The target is UPF0178 protein EL26_14940 from Tumebacillus.

Target sequence: MTLQIWIDGDGCPRGAVQFTLEEGERRGLDVWLVTNVHHEQQAQNRLVVDGHAQAVDLAILNRLKAGDVVITQDIGLAAMVLGRRGYALHPNGTEYDSGSMPLLLEMRESAAKHRRGGGRTRGPKKRSNEDQEKFQSCLAGVLDKIGGYE

Starting minibinder: NLREERKRKFKEFMEKLNKIIEDYEKKEEKGEADEEIDEKFNEALDEVMDEAFEFYSKYKKLLQ

Here is the predicted structure of the unmutated complex.
Amino acid sequence: MTLQIWIDGDGCPRGAVQFTLEEGERRGLDVWLVTNVHHEQQAQNRLVVDGHAQAVDLAILNRLKAGDVVITQDIGLAAMVLGRRGYALHPNGTEYDSGSMPLLLEMRESAAKHRRGGGRTRGPKKRSNEDQEKFQSCLAGVLDKIGGYE
Amino acid sequence: NLREERKRKFKEFMEKLNKIIEDYEKKEEKGEADEEIDEKFNEALDEVMDEAFEFYSKYKKLLQ
């Protein structure tokens, strides 16, 4: 069974998207860029979904198979990916860990319950060159480990 | 040990979140909440979540 790579395109840094597309091509793996906006133009496997809440999450989860890799900043999506025996990576170069996930989810749920303004926040944190390098090493390392083999 | 440290930090992070929420709710009850205060509140919550994520990211490396 050949794994696929799914990119949660909402808020994913362009450097992470581009590297993931290139790395998938290099390894013969399908990479899907999933976004609710049309201006992302460079992925051959692109899924554009309606802009309603969680549309990207649902599109990925409905198509995800065990062993697939998901790139996402969303702790909630990451947890569901791990629950479906997928792998989840943050664009900052961190692999989500199933052991810590229940704690992070409880904290996120508490914060989200109380947020104001319909969940709107300031923009994403500034991403460093070190974040990109960590991401590249992390993705390559995970793919080497699981290989996309049988 | 790492398990006790994980539990201790979780409690610490939850206490930070609860304090931020409590402080905001006092302002809301007094009718003092506005767009600027709401934004600062959300930022404070985000800062705690960023800190927690950073901490638990290090745990993955230590356990592997």

All structures here, and all verdicts on whether a substitution helps or hurts binding, are computed rather than measured.

## Trial 1: positions 42 and 49

Next to the starting sequence, the variant with asparagine 42 to aspartate and methionine 49 to phenylalanine is predicted to bind about equally well. Both sites are on the binder's second helix. Asp42 keeps the asparagine's contacts with target Arg115 and the Arg116 backbone, adding a hydrogen bond to the Gly117 backbone. Phe49 keeps target Met107 and Arg108 and also reaches Ile75 and Leu104, but binder Tyr56 loses Met107, perhaps offsetting the gains. The start remains the parent sequence, the best design so far and the base for further substitutions.

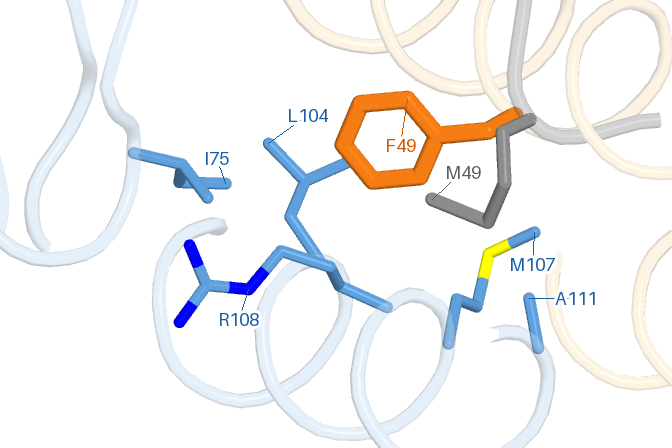
Methionine 49 to phenylalanine, with the old side chain gray, the new one orange, and target Ile75, Leu104, Met107 and Arg108 blue. Throughout, dashed lines are the polar contacts of just the one model drawn; the text follows the consensus of the predictions, so the two can differ.

## Trial 2: positions 38 and 52

Aspartate 38 to glutamine with alanine 52 to phenylalanine seems to diminish predicted affinity. In the parent sequence, Asp38 lies against target Arg116 and Ala52 against target Met107. The variant cannot be placed reliably, so crowding by the new ring and loss of a negative charge beside arginine are only possible explanations. Neither substitution is kept.

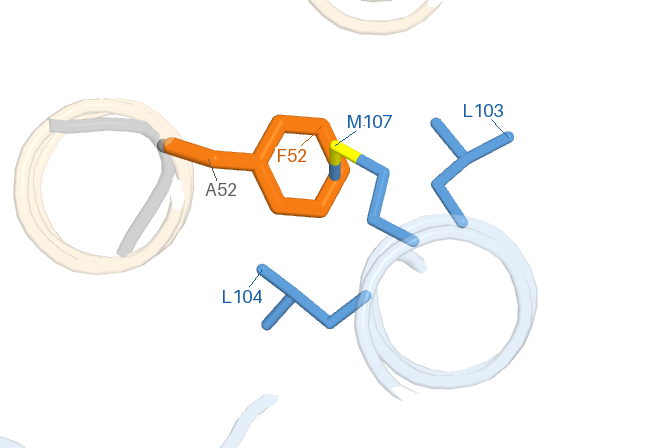
Alanine 52 to phenylalanine, overlaid on the parent's pose beside target Leu103, Leu104 and Met107.

## Trial 3: positions 6 and 13

The binder with arginine 6 to glycine and phenylalanine 13 to serine is a weaker predicted hit than the parent sequence. On its first helix, Arg6 originally covers target Leu103 and Phe13 covers target Met107. No dependable complex emerges, but both substitutions remove nonpolar surface, and glycine may also loosen the helix. Both are dropped.

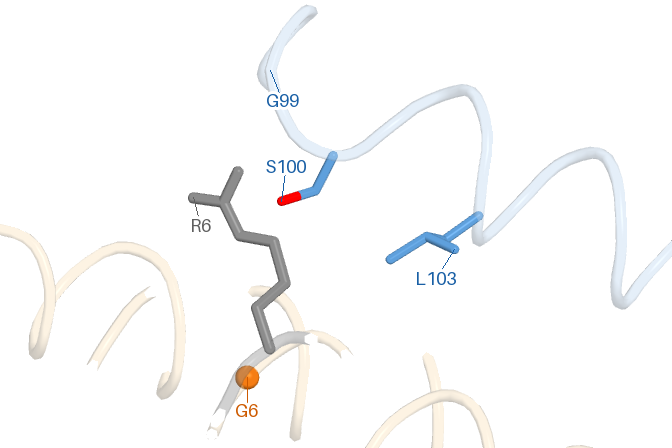
Arginine 6 to glycine, near target Gly99, Ser100 and Leu103.

## Trial 4: positions 42, 49 and 50

The sequence containing asparagine 42 to lysine, methionine 49 to isoleucine and aspartate 50 to isoleucine is expected to bind more loosely. Its placement is uncertain. Isoleucine cannot reproduce the salt bridge from binder Asp50 to target Arg122, and Lys42 would bring positive charge toward target Arg115 and Arg116, so electrostatics is a plausible cause. The parent sequence stands.

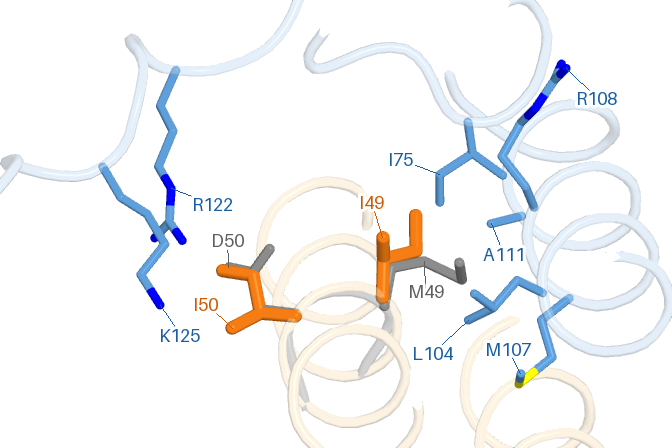
Methionine 49 and aspartate 50 to isoleucine, overlaid on the parent's pose near target Met107, Arg108 and Arg122.

## Trial 5: positions 42 and 49

According to the prediction, asparagine 42 to tryptophan with methionine 49 to leucine makes the binder worse at holding the target. Tryptophan may be too bulky where Asn42 meets the backbone of target Arg116, and leucine may fit target Met107 and Arg108 less well than flexible methionine. There is no trustworthy model to check either idea, and the pair is discarded.

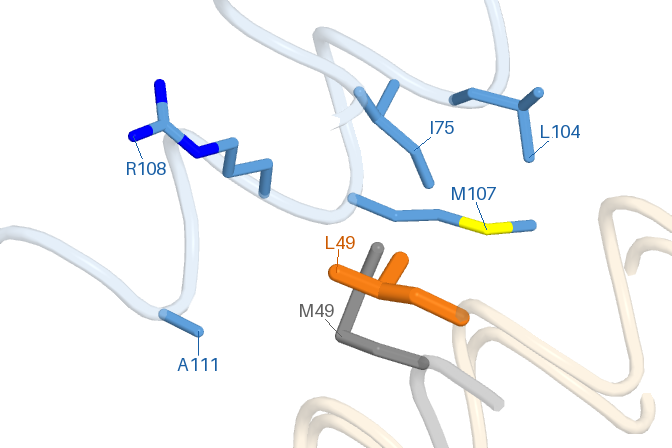
Methionine 49 to leucine, among target Ile75, Leu104, Met107 and Arg108.

## Trial 6: positions 14 and 42

Next to the parent sequence, the variant with methionine 14 to isoleucine and asparagine 42 to leucine is predicted to bind worse. Its contacts are unresolved. A leucine side chain cannot make Asn42's hydrogen bond to target Arg116, while isoleucine has less reach than Met14, which rests on target Met107. Either could matter, and neither is carried forward.

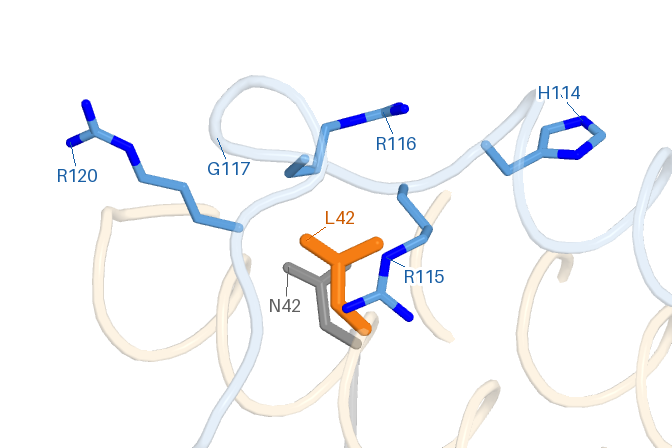
Asparagine 42 to leucine, superimposed on the parent's pose beside target His114, Arg115 and Arg116.

## Trial 7: positions 42 and 49

Asparagine 42 to lysine with methionine 49 to isoleucine appears to lower computed affinity. This is trial 4 with binder Asp50 left in place, and it again yields no convincing complex. Removing the acid that pairs with target Arg122 is therefore not needed for a loss, since these two substitutions suffice. The parent sequence is unchanged.

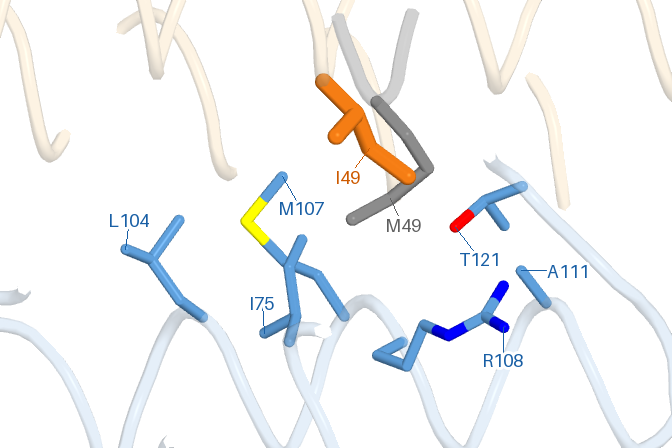
Methionine 49 to isoleucine, with target Ile75, Leu104, Met107 and Arg108.

## Trial 8: positions 14 and 42

With methionine 14 to arginine and asparagine 42 to lysine, the binder is a weaker predicted hit than the parent sequence. Two neutral residues become positive, one beside target Met107 and the other beside target Arg115 and Arg116. The binding geometry is unclear. Lys42 is a suspect because it recurs in losing variants, though it is never tested alone. The pair is set aside.

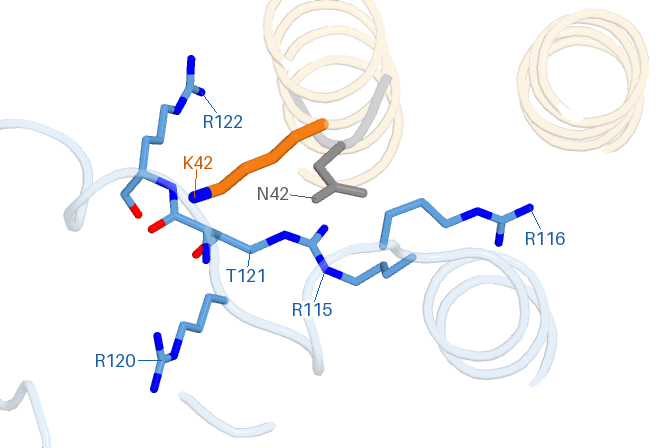
Asparagine 42 to lysine, overlaid on the parent's pose near target Arg115, Arg116, Arg120 and Arg122.

## Trial 9: positions 21, 46 and 49

The sequence containing isoleucine 21 to histidine, aspartate 46 to glutamine and methionine 49 to tryptophan is modelled as binding more loosely. It gives up Asp46's salt bridge to target Arg115, puts a polar ring where Ile21 meets target His114, and adds bulk beside target Met107 and Arg108. No reliable structure shows which matters most, and all three are dropped.

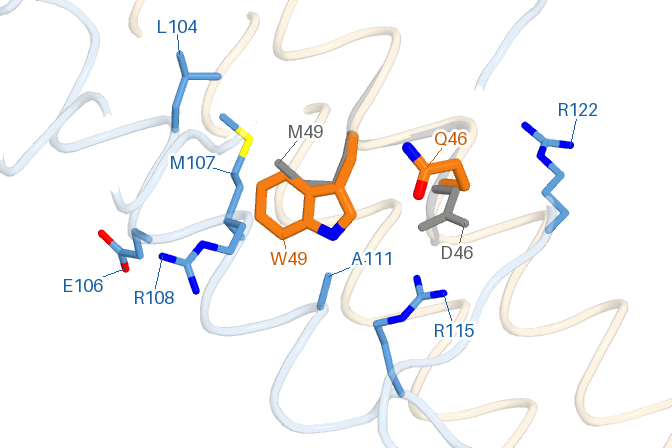
Methionine 49 to tryptophan and aspartate 46 to glutamine, overlaid on the parent's pose near target Met107, Arg108 and Arg115.

## Trial 10: positions 42 and 46

The prediction is that asparagine 42 to arginine with aspartate 46 to lysine weakens the binder's hold. Both original residues contact target Arg115, Asp46 through a salt bridge. Two positive side chains facing an arginine-rich loop suggest repulsion, although the variant has no well-defined placement to confirm it. The parent sequence stays.

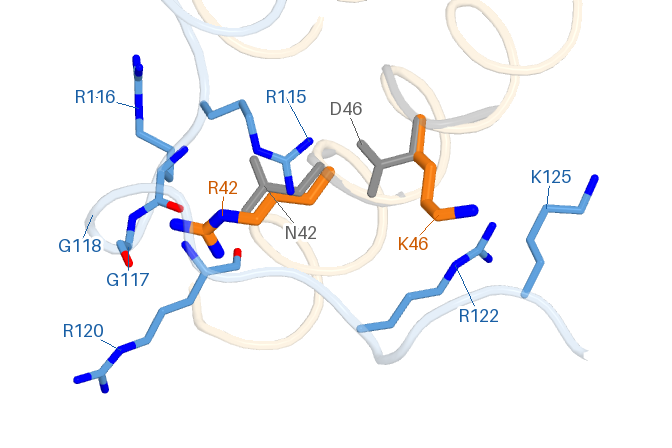
Asparagine 42 to arginine and aspartate 46 to lysine, superimposed on the parent's pose near target Arg115, Arg116, Arg120 and Arg122.

## Trial 11: positions 1, 42 and 53

Compared with the parent sequence, the variant with asparagine 1 to serine, asparagine 42 to methionine and phenylalanine 53 to methionine is expected to bind worse. Binder Asn1 has no lasting target contact, so the likelier causes are the loss of Asn42's hydrogen bond or of the Phe53 ring against target His90, Thr94 and Tyr96. The model is too uncertain to distinguish them, and the variant is discarded.

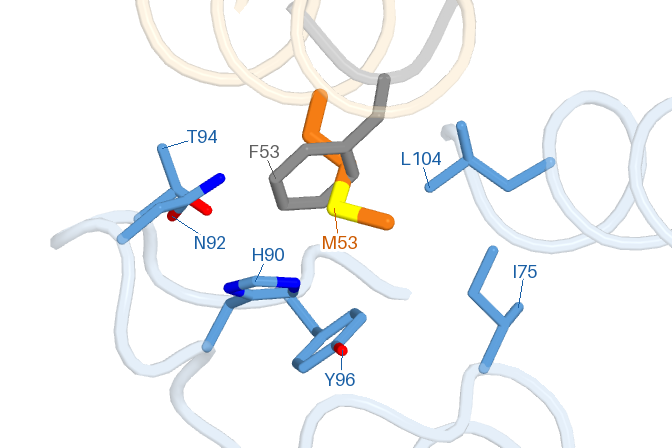
Phenylalanine 53 to methionine, beside target His90, Thr94 and Tyr96.

## Trial 12: positions 6 and 53

Arginine 6 to lysine with phenylalanine 53 to methionine seems to enhance predicted affinity. Where Arg6 rested on target Leu103, Lys6 only grazes that area. Met53 keeps target His90 and trades Thr94 and Tyr96 for Ile75, perhaps because a flexible chain reaches nonpolar surface that a rigid ring cannot. Elsewhere, binder Glu54 gains a salt bridge to target Lys134, while binder Leu45 leaves target Ala111.

This becomes the parent sequence. Since trial 11 also contains Met53, suspicion for that loss shifts toward Met42.

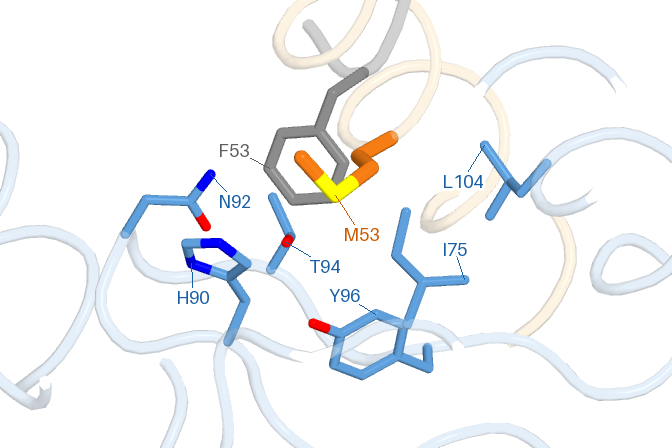
Phenylalanine 53 to methionine, with target Ile75, His90, Thr94 and Tyr96.

## Trial 13: positions 21 and 42

The binder with isoleucine 21 to valine and asparagine 42 to threonine is a far weaker predicted hit than the new parent sequence. Although the substitutions look mild, no credible complex results. Valine may fall short of target His114, and threonine, though polar, may not reach the backbone of target Arg116 as asparagine does. Neither is kept.

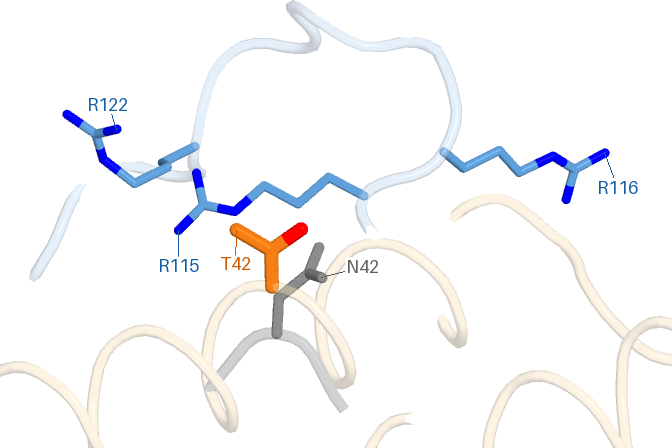
Asparagine 42 to threonine, near target Arg115, Arg116 and Arg122.

## Trial 14: positions 17 and 60

The sequence containing leucine 17 to arginine and lysine 60 to histidine is predicted to bind far more loosely. Binder Leu17 sits against target Met107, where a charge could be costly to bury. Binder Lys60 lies along target Glu95 and Asp97, which should suit lysine better than a shorter, mostly neutral histidine. Both readings rest on the parent's contacts, as the variant's are undetermined. The pair is rejected.

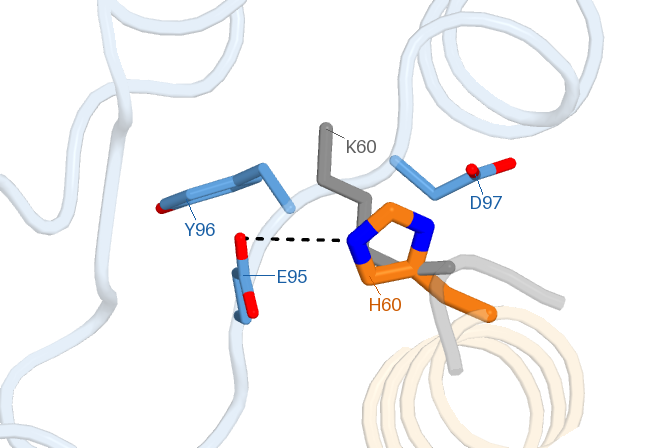
Lysine 60 to histidine, beside target Glu95, Tyr96 and Asp97.

## Trial 15: positions 17, 38 and 50

According to the prediction, leucine 17 to tyrosine, aspartate 38 to tyrosine and aspartate 50 to leucine make the binder better at holding the target. Tyr17 keeps target Met107 and extends to Ser110 and Ala111. Tyr38 still lies against target Arg116 and adds a hydrogen bond to the His114 backbone. Asp50, which by now only brushes target Asn92, gives way to a leucine that settles against both His90 and Asn92.

The binder also shifts. Its Phe10 and Phe13 leave target Met107, and its Ile21 leaves target His114, while Phe13 and Met14 pick up target Leu103 and Met14 also meets target Glu106. Broader coverage by larger side chains may explain the gain, but none can be credited alone. All three enter the parent sequence.

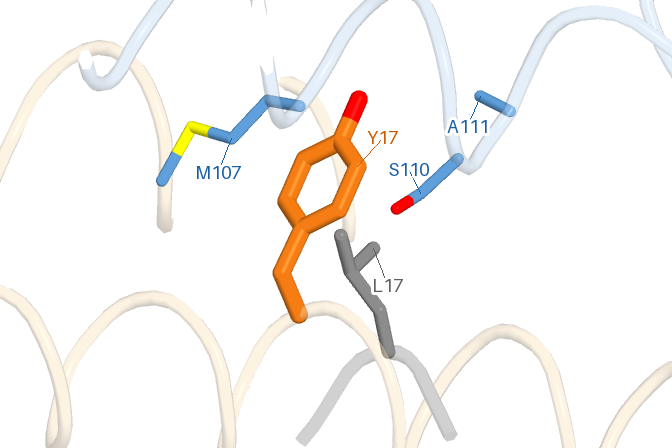
Leucine 17 to tyrosine, with target Met107, Ser110 and Ala111.

## Trial 16: positions 14 and 28

Next to the parent sequence, the variant with methionine 14 to valine and glutamate 28 to tyrosine is computed to bind far worse. Binder Met14 now spans target Leu103, Glu106 and Met107, whereas Glu28 hardly reaches target His114. Short, branched valine probably cannot cover that span, though without a reliable structure the tyrosine cannot be cleared. Both are dropped.

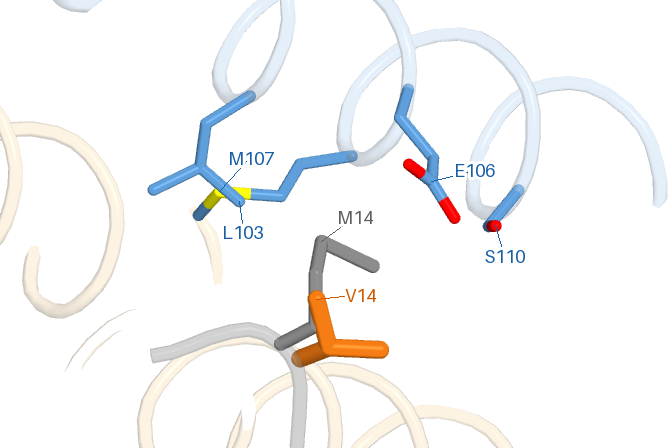
Methionine 14 to valine, near target Leu103, Glu106 and Met107.

## Trial 17: positions 17 and 25

Tyrosine 17 to glutamate with glutamate 25 to arginine appears to reduce modelled affinity. Glu17 still touches target Met107 and Ala111 and hydrogen bonds to Ser110. Arg25 stays against target His114 but loses the glutamate's hydrogen bond to it and the salt bridge to target Lys113.

Nearby, binder Asn18 loses its hydrogen bond to target Ser110, binder Ile21 moves from target Ser110 and Ala111 to His114, and binder Leu45 gains target Ala111 and Arg115. The new contacts presumably cannot make up for a reversed charge beside lysine and an acid on nonpolar surface. The parent sequence is retained.

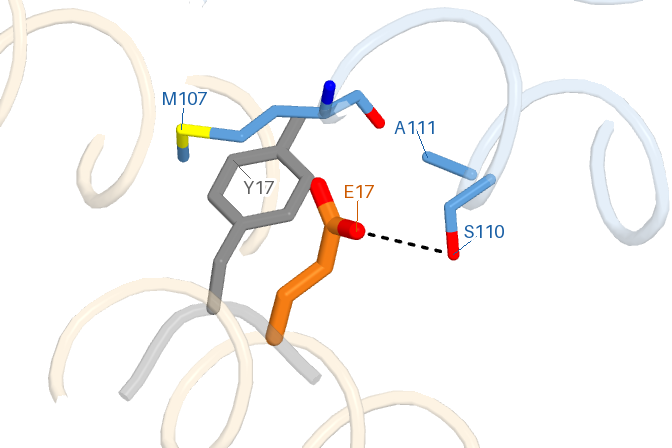
Tyrosine 17 to glutamate, beside target Met107, Ser110 and Ala111.

## Trial 18: positions 14 and 49

With methionine 14 to arginine and methionine 49 to asparagine, the binder is a stronger predicted hit than the parent sequence. Arg14 gives up target Met107 but keeps Leu103 and Glu106, forming a salt bridge with the latter. Asn49 keeps target Ile75 and exchanges Met107 for Leu104. Target Asp97 gains packing from binder Tyr56 and a salt bridge from binder Lys60, while binder Tyr17, Asn18 and Tyr56 lose target Ala111, Ser110 and Leu103, respectively.

Arginine plausibly suits this site by combining a long nonpolar stem with a positive tip, although Asn49 may contribute too. The loss with Arg14 in trial 8 could reflect the accompanying Lys42 or the earlier binding geometry. Both substitutions are carried forward.

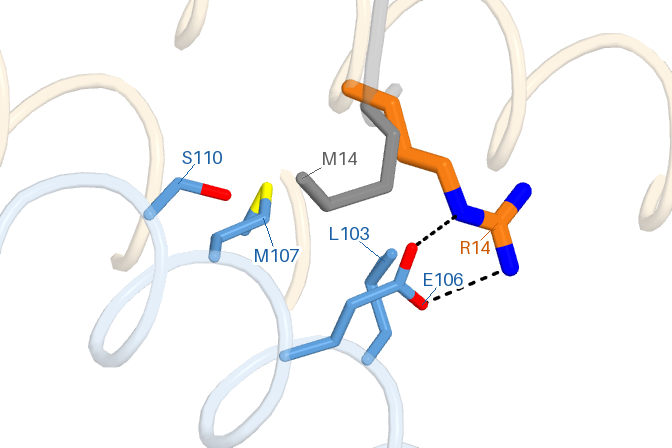
Methionine 14 to arginine, with target Leu103, Glu106 and Met107.

## Trial 19: positions 17, 38 and 41

The sequence containing tyrosine 17 to leucine, tyrosine 38 to serine and phenylalanine 41 to glutamate is expected to bind far more loosely. In the parent sequence, Tyr17 covers target Met107, Phe41 covers target His114, and Tyr38 hydrogen bonds to the target backbone at His114 and Arg116. Removing three rings probably strips away much of this support, though the variant cannot be positioned with confidence. It is not adopted.

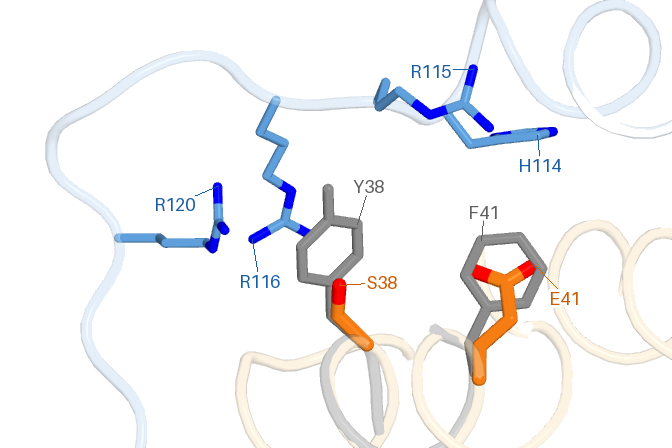
Tyrosine 38 to serine and phenylalanine 41 to glutamate, overlaid on the parent's pose near target His114, Arg115 and Arg116.

## What the predictions favor

The best design comes from trial 18. It has a confidently modelled interface and is predicted to bind far better than the start, from which it differs by Lys6, Arg14, Tyr17, Tyr38, Asn49, Leu50 and Met53.

Final sequence: NLREEKKRKFKEFREKYNKIIEDYEKKEEKGEADEEIYEKFNEALDEVNLEAMEFYSKYKKLLQ

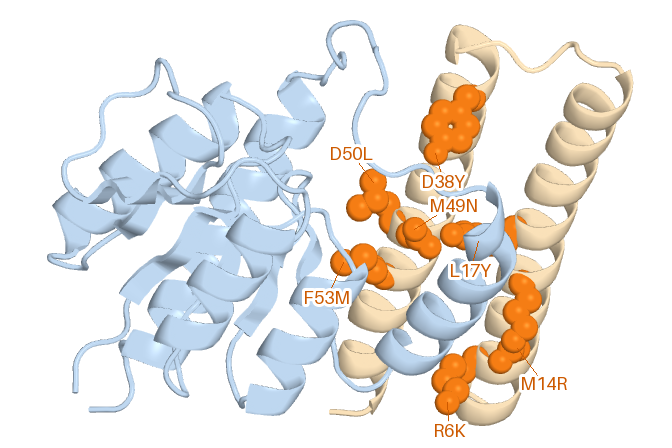
The final complex, with the target pale blue, the binder pale orange, and side chains that differ from the start as orange spheres.

Along the target helix from Leu103 to His114, the predictions favor large nonpolar side chains flanked by complementary charges. Binder Phe10 and Phe13 cover target Leu103, Tyr17 covers target Met107, Ile21 meets target Ser110 and Ala111, and Tyr24 and Phe41 lie against target His114. Binder position 14 does best with a long, positive side chain facing target Glu106, and position 25 with an acid facing target Lys113.

At the target's arginine-rich loop, the favored binder offers hydrogen bonds and negative charge, with Tyr38 engaging the backbone and Glu35 pairing with target Arg116. Further along the second helix, nonpolar Leu50 and flexible Met53 cover the target surface around His90 and Tyr96, while binder Glu54 and Lys60 pair with target Lys134 and Asp97. Binder position 49 accepts a small polar residue, and extra bulk there shows no predicted benefit.

The predictions argue against adding positive charge at binder positions 25, 42 and 46, placing a charge at 17, putting short branched residues at 14, or stripping the aromatic rings that face the target helix and loop. Binder Asn42 is best left alone, even though it is not among the final contacts, since only the variant carrying aspartate there holds level. Every trial combines substitutions, so these preferences for individual positions remain inferences.